# Mutational analysis of a nanobody designed against a cyanobacterial cytochrome c

## The starting design

The starting design is a nanobody (VHH) modelled against a largely helical patch of a class I cytochrome c from Cyanobacteriota. All structures here are predictions, and whether a mutation strengthens, weakens or maintains binding is likewise computed, not measured.

Target sequence: MISLKNLKKNLTAFLLILTLAFVEIATNSQIAIADTATNPATAAEVFTANCAGCHINGSNIIRRGKNLKQKALKKYGMDSIANISNLVTNGKGIMPAYKNRLSEQQIIDVSAYVLSQAETDWK

Starting nanobody: EVQLVESGGGLVQAGGSLGLSCSASGLIISKYIMGWYRQAPGKQREFVARIFGGGTTNYADTVKGRFTISRDNAKNTVYLQMNSLKPEDTAVYYCSSLGARLEYYWGQGTLVTVSS

Here is the predicted structure of the unmutated complex.
């Protein structure tokens, strides 16, 4: 006799699983919504919109030797995420500061993008 | 092998001050975005402070004006000075490094307990 006790046991276990899944979905959705509620542009899109006017394909149309190629980055101490992110944040000379135009995460992400592109010579 | 080792945690009265240190080995801190995060029991790890190359800093709103991140590149060490401590600052504090591939390294953490 598969008893009412077994059915009640399975129903309570099923309800507990549903409540746990709902809590996980709600907390995960809330965390995911908070983490993705902004529409962060991809690093490539940020670069295109903000940087490519002067730095297309890793160049520098103003200071040609201070380009974004691997050699120049190493020569000028810009082959680090700390230094590129600081430069993008604060600007230098005619390069504008982005601390009020891009989120801190966008600045970090576009800085990593530059380093990644330099490794492949912007191909 | 990268290692980040935090020290300076302990028990402190509300309104007090505490200084944390993070000694790094296996990386040169001036090439990384160095930072502090904290995790209170039952909560997610949260951002506290970070320092970029050239010394630019950023803080969570909850700690602005009370906490100061700094570094000594010669000692390969990052610091967090915490002033005007509140019971809500009770957490395990983690030193972090963020590299060019957006990779994080973490220390083992140091416990800060702020008693009322």
């Amino acid at each position: 006799m598969i008893s009412l006790k077994n059915l009640k046991k399975n129903l309570t276990a099923f309800l507990l699983i549903l409540t746990l899944a709902f809590v996980e979905i709600a907390t995960n959705s809330q965390i995911a919504i908070a983490d993705t509620a902004t529409n962060p542009a991809t690093a490539a899109e940020v670069f295109t919109a903000n940087c490519a006017g002067c730095h297309i394909n890793g160049s520098n149309i103003i200071r040609r030797g201070k380009n974004l190629k691997q050699k120049a980055l190493k020569k000028y101490g810009m082959d680090s995420i700390a230094n590129i992110s600081n430069l993008v944040t604060n600007g230098k000379g005619i390069m504008p500061a982005y601390k009020n135009r891009l989120s801190e995460q966008q600045i970090i992400d576009v800085s990593a993008y530059v380093l990644s592109q330099a490794e492949t010579d912007w191909k | 092998e990268v290692q980040l080792v935090e020290s300076g945690g302990g028990l402190v009265q509300a309104g007090g001050s505490l200084g944390l240190s993070c000694s790094a080995s296996g990386l040169i801190i001036s090439k990384y975005i160095m930072g502090w995060y904290r995790q209170a029991p039952g909560k997610q790890r949260e951002f506290v402070a970070r320092i970029f190359g050239g010394g630019t800093t950023n803080y969570a709103d909850t700690v602005k004006g009370r906490f100061t991140i700094s570094r000594d590149n010669a000692k390969n060490t990052v610091y967090l000075q915490m002033n005007s401590l509140k019971p809500e600052d009770t957490a395990v504090y983690y030193c972090s490094s963020l590299g060019a591939r957006l990779e994080y390294y973490w220390g083992q953490g140091t416990l800060v307990t702020v008693s009322s």

Residues are numbered sequentially along each chain, without an antibody numbering scheme.

In CDR1, the binder's Lys31 rests against target Ser80, and Ile33 meets a nonpolar patch formed by target Ile81, Ala82 and Ile108. CDR2 supplies most of the polar contacts. Its Arg50 and Asn58 engage target Glu104, Phe52 lies across the neighbouring surface, Gly53 hydrogen-bonds to target Ala82 and Asn86, and Thr56 to target Asn86 and Asn90. In CDR3, Leu98, Ala100 and Leu102 touch target Ile108, Leu115 and Ala112, respectively, while Arg101 forms a salt bridge with target Glu119.

Each candidate is built from the current lead, initially this design, and compared with it. Mutations always refer to the binder.

## G53S

The first candidate adds a small polar side chain to CDR2 at Gly53, whose backbone hydrogen-bonds to the backbone of target Ala82 and also to Asn86. It ranks far lower than the starting design, and its position on the target cannot be predicted reliably. Such a close backbone approach probably leaves no room for a side chain, or requires a loop conformation that favors glycine.

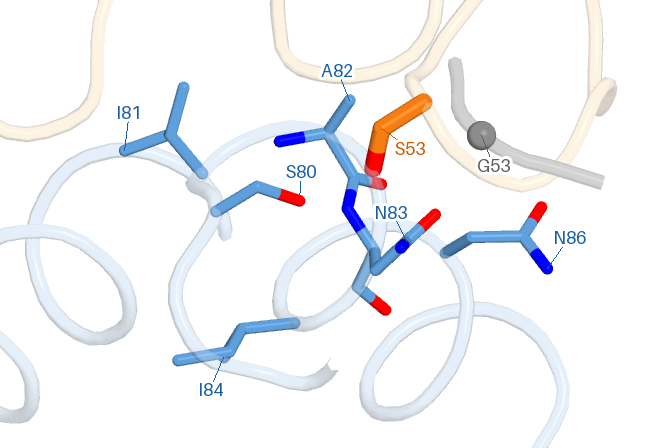
G53S overlaid on the earlier pose near target Ala82 and Asn86, with the old side chain in gray, the new one in orange and target residues in blue. The close-ups each come from a single predicted structure, whose polar contacts are dashed; only those that persist from model to model count as bonds in the text.

## N58D+L98V

Asn58 in CDR2 touches and hydrogen-bonds to target Glu104, and Leu98 in CDR3 leans on target Ile108. With aspartate and valine in their places, the candidate ranks far lower and yields no dependable binding mode. Aspartate would put a negative charge beside Glu104, while the shorter valine may fail to reach Ile108. Either or both could be responsible.

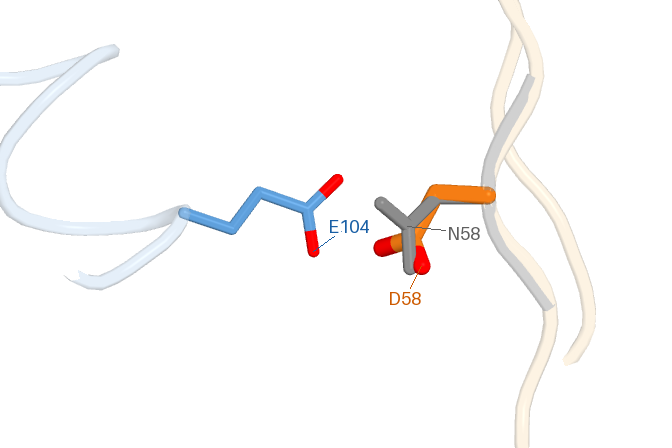
N58D overlaid on the earlier pose, beside target Glu104.

## F52T

Threonine replaces the CDR2 ring of Phe52, which covers target Ser85, Asn86 and Glu104. The ranking falls steeply, and the model no longer settles on a clear complex. A short, branched side chain presumably cannot fill the space that the ring occupies between these residues.

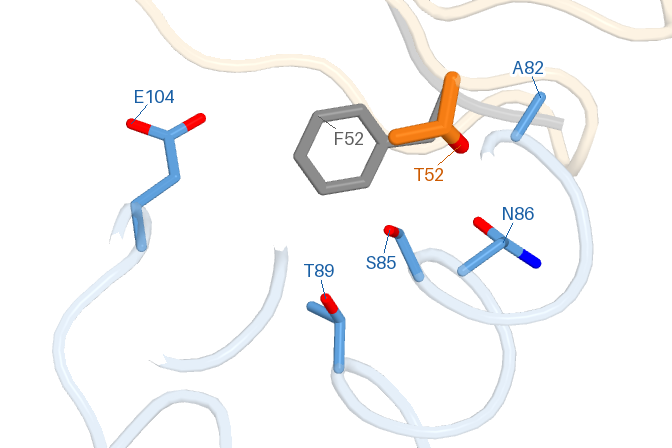
F52T overlaid on the earlier pose, with target Ser85, Asn86 and Glu104.

## G54Q

Gly54 in CDR2 only grazes target Asn83 and Asn86. The glutamine candidate ranks higher and becomes the current lead. Gln54 lies against Asn86 and makes a backbone-mediated hydrogen bond with it, and binder Thr56 gains a similar bond to the same residue. Unlike its neighbour Gly53, this position evidently has room, and a flexible polar side chain appears to suit the asparagine-rich surface.

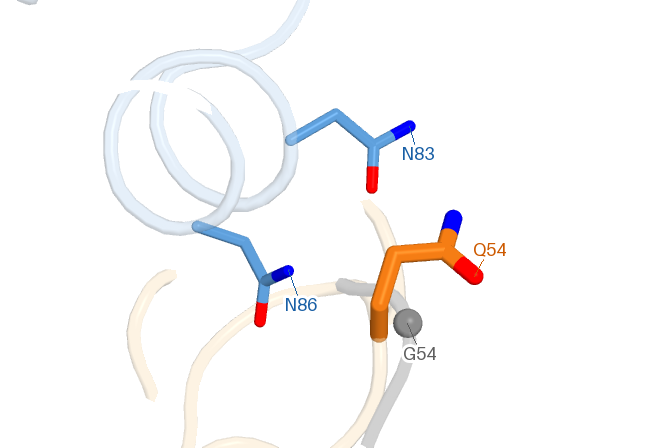
G54Q with target Asn83 and Asn86.

## Q54H

Histidine now takes the place of Gln54, which touches and hydrogen-bonds to target Asn86. This candidate ranks lower, so glutamine stays. His54 still contacts Asn86, but the backbone-mediated bonds from both position 54 and Thr56 disappear. The stiffer ring may keep the loop from settling into its hydrogen-bonding geometry.

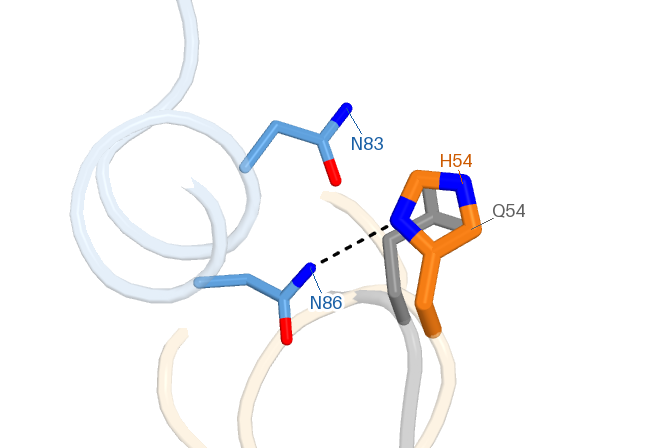
Q54H near target Asn83 and Asn86, with the earlier binder overlaid on the new pose.

## R101L

This mutation puts leucine in CDR3 in place of Arg101, the salt-bridge partner of target Glu119. The result ranks below the lead. Leu101 finds no lasting contact with the target, so the likely cost is a lost charge pair with no nonpolar packing in return.

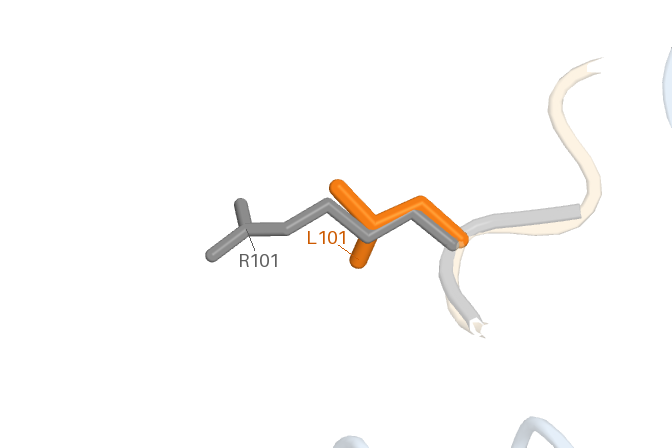
R101L with the earlier binder overlaid on the new pose and no target residue close enough to be drawn.

## G53R

In the current lead, Gly53 retains its backbone-to-backbone hydrogen bond with target Ala82. Substituting arginine sends the candidate far down the ranking and leaves its placement uncertain. Small serine and long, charged arginine fare similarly, which suggests that the difficulty lies in having any side chain here.

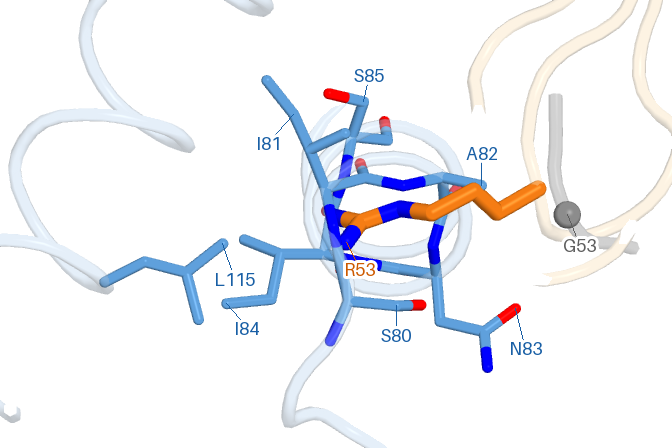
G53R overlaid on the earlier pose, near target Ile81, Ala82 and Asn83.

## I28T+F52Y

Ile28 in CDR1 has no persistent target contact, whereas Phe52 in the current lead sits against target Ser85, Asn86 and Ile108. Changing them to threonine and tyrosine gives a candidate that ranks higher, and both mutations are carried forward.

Tyr52 covers Ser85, Asn86 and Glu104 and adds a hydrogen bond to Glu104, while binder Gln54 gains one to target Asn83. Thr28 remains clear of the target. Tyrosine plausibly helps by keeping the ring that threonine lacked at position 52 while offering a hydroxyl to the carboxylate. Neither mutation is tested alone, however, so the gain belongs to the pair.

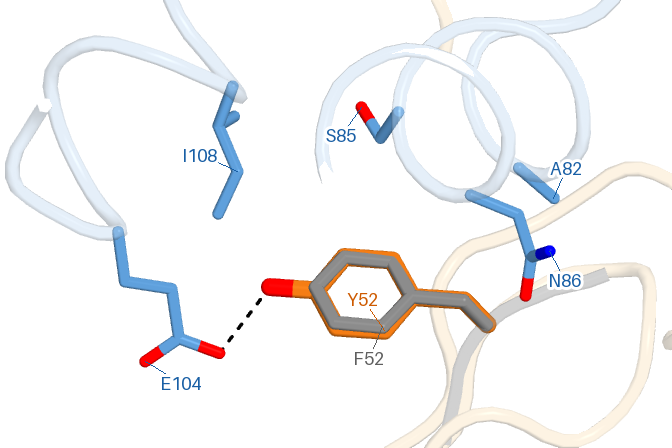
F52Y with target Ser85, Asn86 and Glu104, the earlier binder overlaid on the new pose.

## I33V

Valine removes one carbon from Ile33, the CDR1 residue that spans target Ile81, Ala82 and Ile108. The candidate ranks far below the lead. Val33 reaches only Ile81, suggesting that the full length of isoleucine is needed to cover this nonpolar patch.

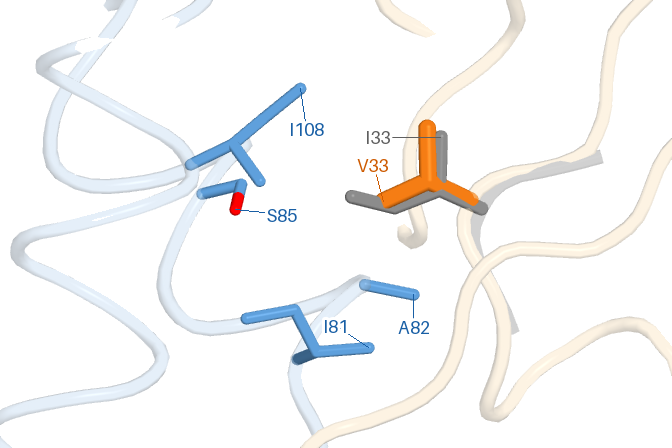
I33V with target Ile81, Ala82 and Ile108.

## G99A

Gly99 in CDR3 brushes target Ile81. Adding a methyl group produces a lower-ranking candidate. Ala99 makes the same marginal contact, so the contacts do not explain the decline; the loop may depend on glycine's conformational freedom.

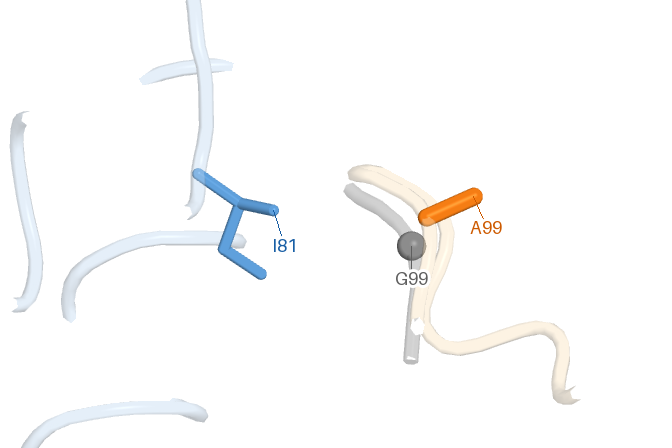
G99A beside target Ile81.

## L102Q+Y104F

Two CDR3 residues change together: Leu102, which now rests on target Thr38 and Ala112, and the binder's Tyr104, which lightly contacts target Asp35. The combination ranks much lower, with no trustworthy docked arrangement. Glutamine brings a polar amide to a largely nonpolar contact, and phenylalanine removes a hydroxyl near an acidic residue. Both are plausible costs, but they cannot be separated.

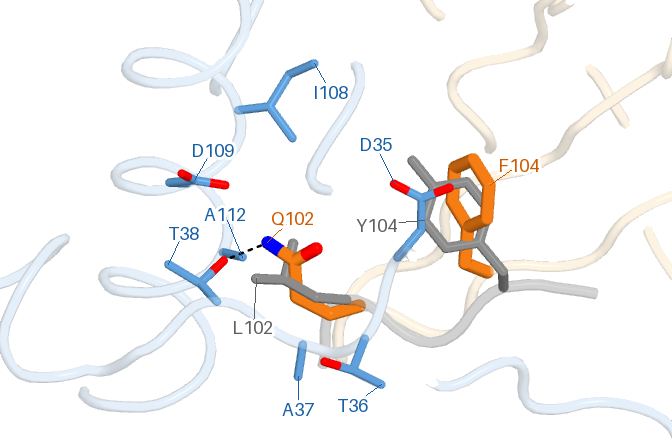
L102Q+Y104F with target Asp35, Thr38 and Ala112.

## S30W+L102M

Tryptophan replaces Ser30, a CDR1 residue at the fringe of target Ala82 and Asn83, and methionine replaces Leu102 against target Thr38 and Ala112. Here the ranking drops sharply. Trp30 only skims Ser80, Ala82 and Asn83, Met102 trades Thr38 for Ile108 while keeping Ala112, and binder Ala100 picks up a contact with target Leu115. These contacts do not account for so large a drop. Poorly accommodated bulk at position 30 or the loss of leucine's shape at 102 could contribute.

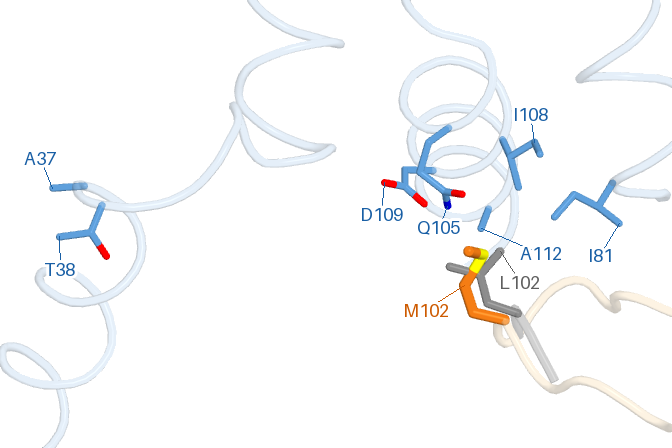
L102M with target Thr38, Ile108 and Ala112.

## G99I

Isoleucine is placed at Gly99, which has only slight contact with target Ile81. This candidate ranks far lower, and the prediction gives it no well-defined position. The penalty grows from alanine to isoleucine, consistent with a cramped site or a CDR3 backbone that accepts side chains poorly.

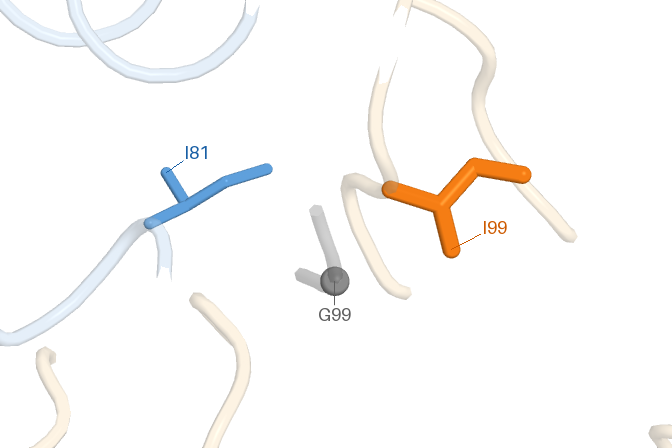
G99I beside target Ile81.

## G55A

Alanine replaces Gly55, a CDR2 residue in glancing contact with target Asn86. The candidate ranks about level with the lead, which is retained. Ala55 has no consistent target contact. Binder Tyr52 gains contact with target Ala82, while Ile33 loses its contact and Gly53 its hydrogen bond with that residue, and Arg50 no longer touches target Ile108. The methyl group seems to be tolerated through a small rearrangement with no net benefit.

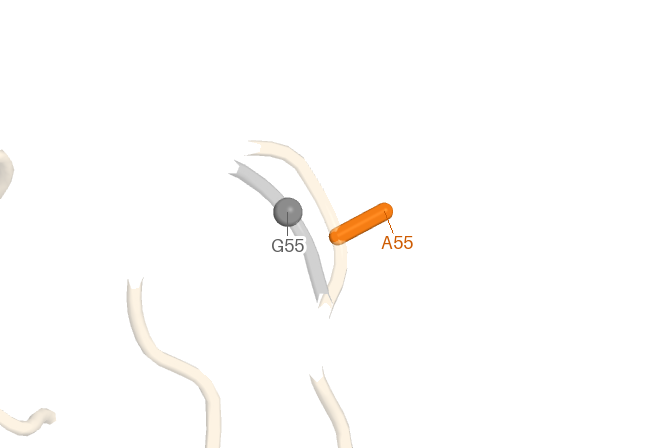
G55A, with no target residue close enough to be drawn.

## L98F

Phenylalanine enlarges Leu98, the CDR3 residue that presses on target Ile108. The candidate falls far below the lead in rank and cannot be placed with confidence. Both side chains are hydrophobic, so shape is the likelier issue: the rigid ring may not fit where leucine does. The earlier valine candidate is compatible with a narrow size preference, although it also carried N58D.

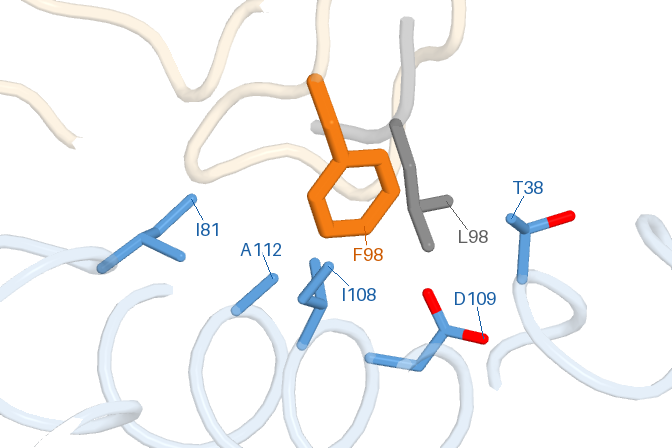
L98F with target Ile81, Ile108 and Ala112.

## N58S

Serine shortens Asn58, which both touches and hydrogen-bonds to target Glu104. This candidate ranks higher and takes over as the current lead. Ser58 keeps the hydrogen bond and gives up the additional packing. A compact, neutral donor may fit more easily beside a carboxylate already engaged by binder Arg50 and Tyr52, though the contacts alone do not establish this.

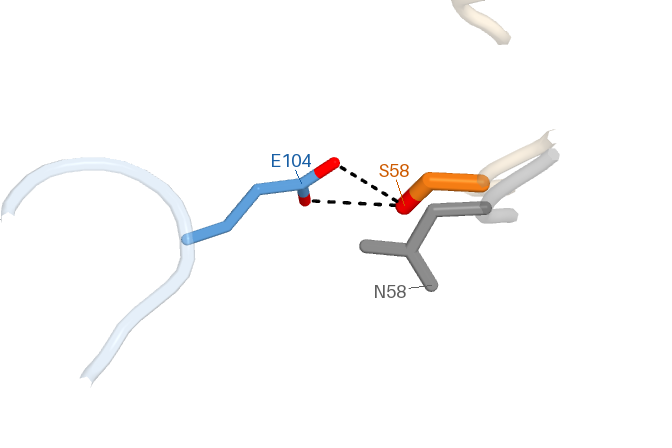
N58S beside target Glu104.

## The final design

The best design overall carries I28T+F52Y+G54Q+N58S. It ranks far higher than the starting design, and its interface is predicted with confidence.

Final nanobody: EVQLVESGGGLVQAGGSLGLSCSASGLTISKYIMGWYRQAPGKQREFVARIYGQGTTSYADTVKGRFTISRDNAKNTVYLQMNSLKPEDTAVYYCSSLGARLEYYWGQGTLVTVSS

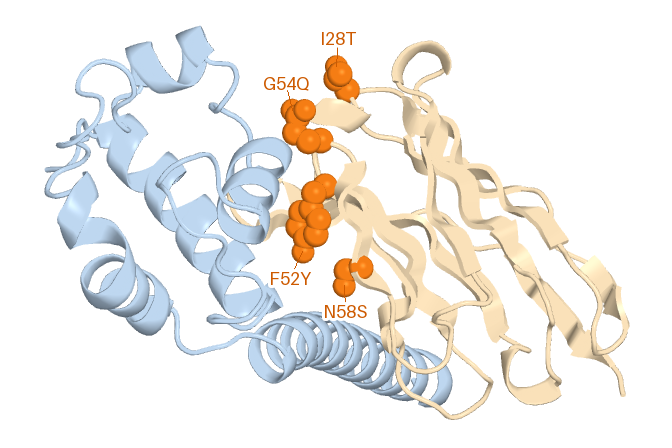
The final complex, with the target in pale blue, the binder in pale orange and side chains that differ from the start as orange spheres.

## What the target wants from a binder

Around target Glu104, the predictions favor a positive charge and neutral hydrogen-bond donors: binder Arg50, Tyr52 and Ser58. Position 52 appears to need an aromatic ring to cover target Ser85 and Asn86 as well. Target Asn83, Asn86 and Asn90 are well served by binder Gln54 and Thr56, with flexible glutamine preferred to histidine or glycine at 54. At target Glu119, the salt bridge from binder Arg101 is favored over a nonpolar replacement.

The hydrophobic surface of target Ile81, Ala82, Ile108 and Ala112 calls for closely fitted aliphatic side chains, supplied by binder Ile33, Leu98 and Leu102. The evidence for Leu102 is weaker because it changes only in double mutants.

The predictions argue against adding side chains at binder Gly53 or Gly99, shortening Ile33, placing a ring at 98 or removing the one at 52. An acidic residue facing target Glu104 is also suspect, though not tested alone. Binder position 55 tolerates alanine, with no predicted gain in binding.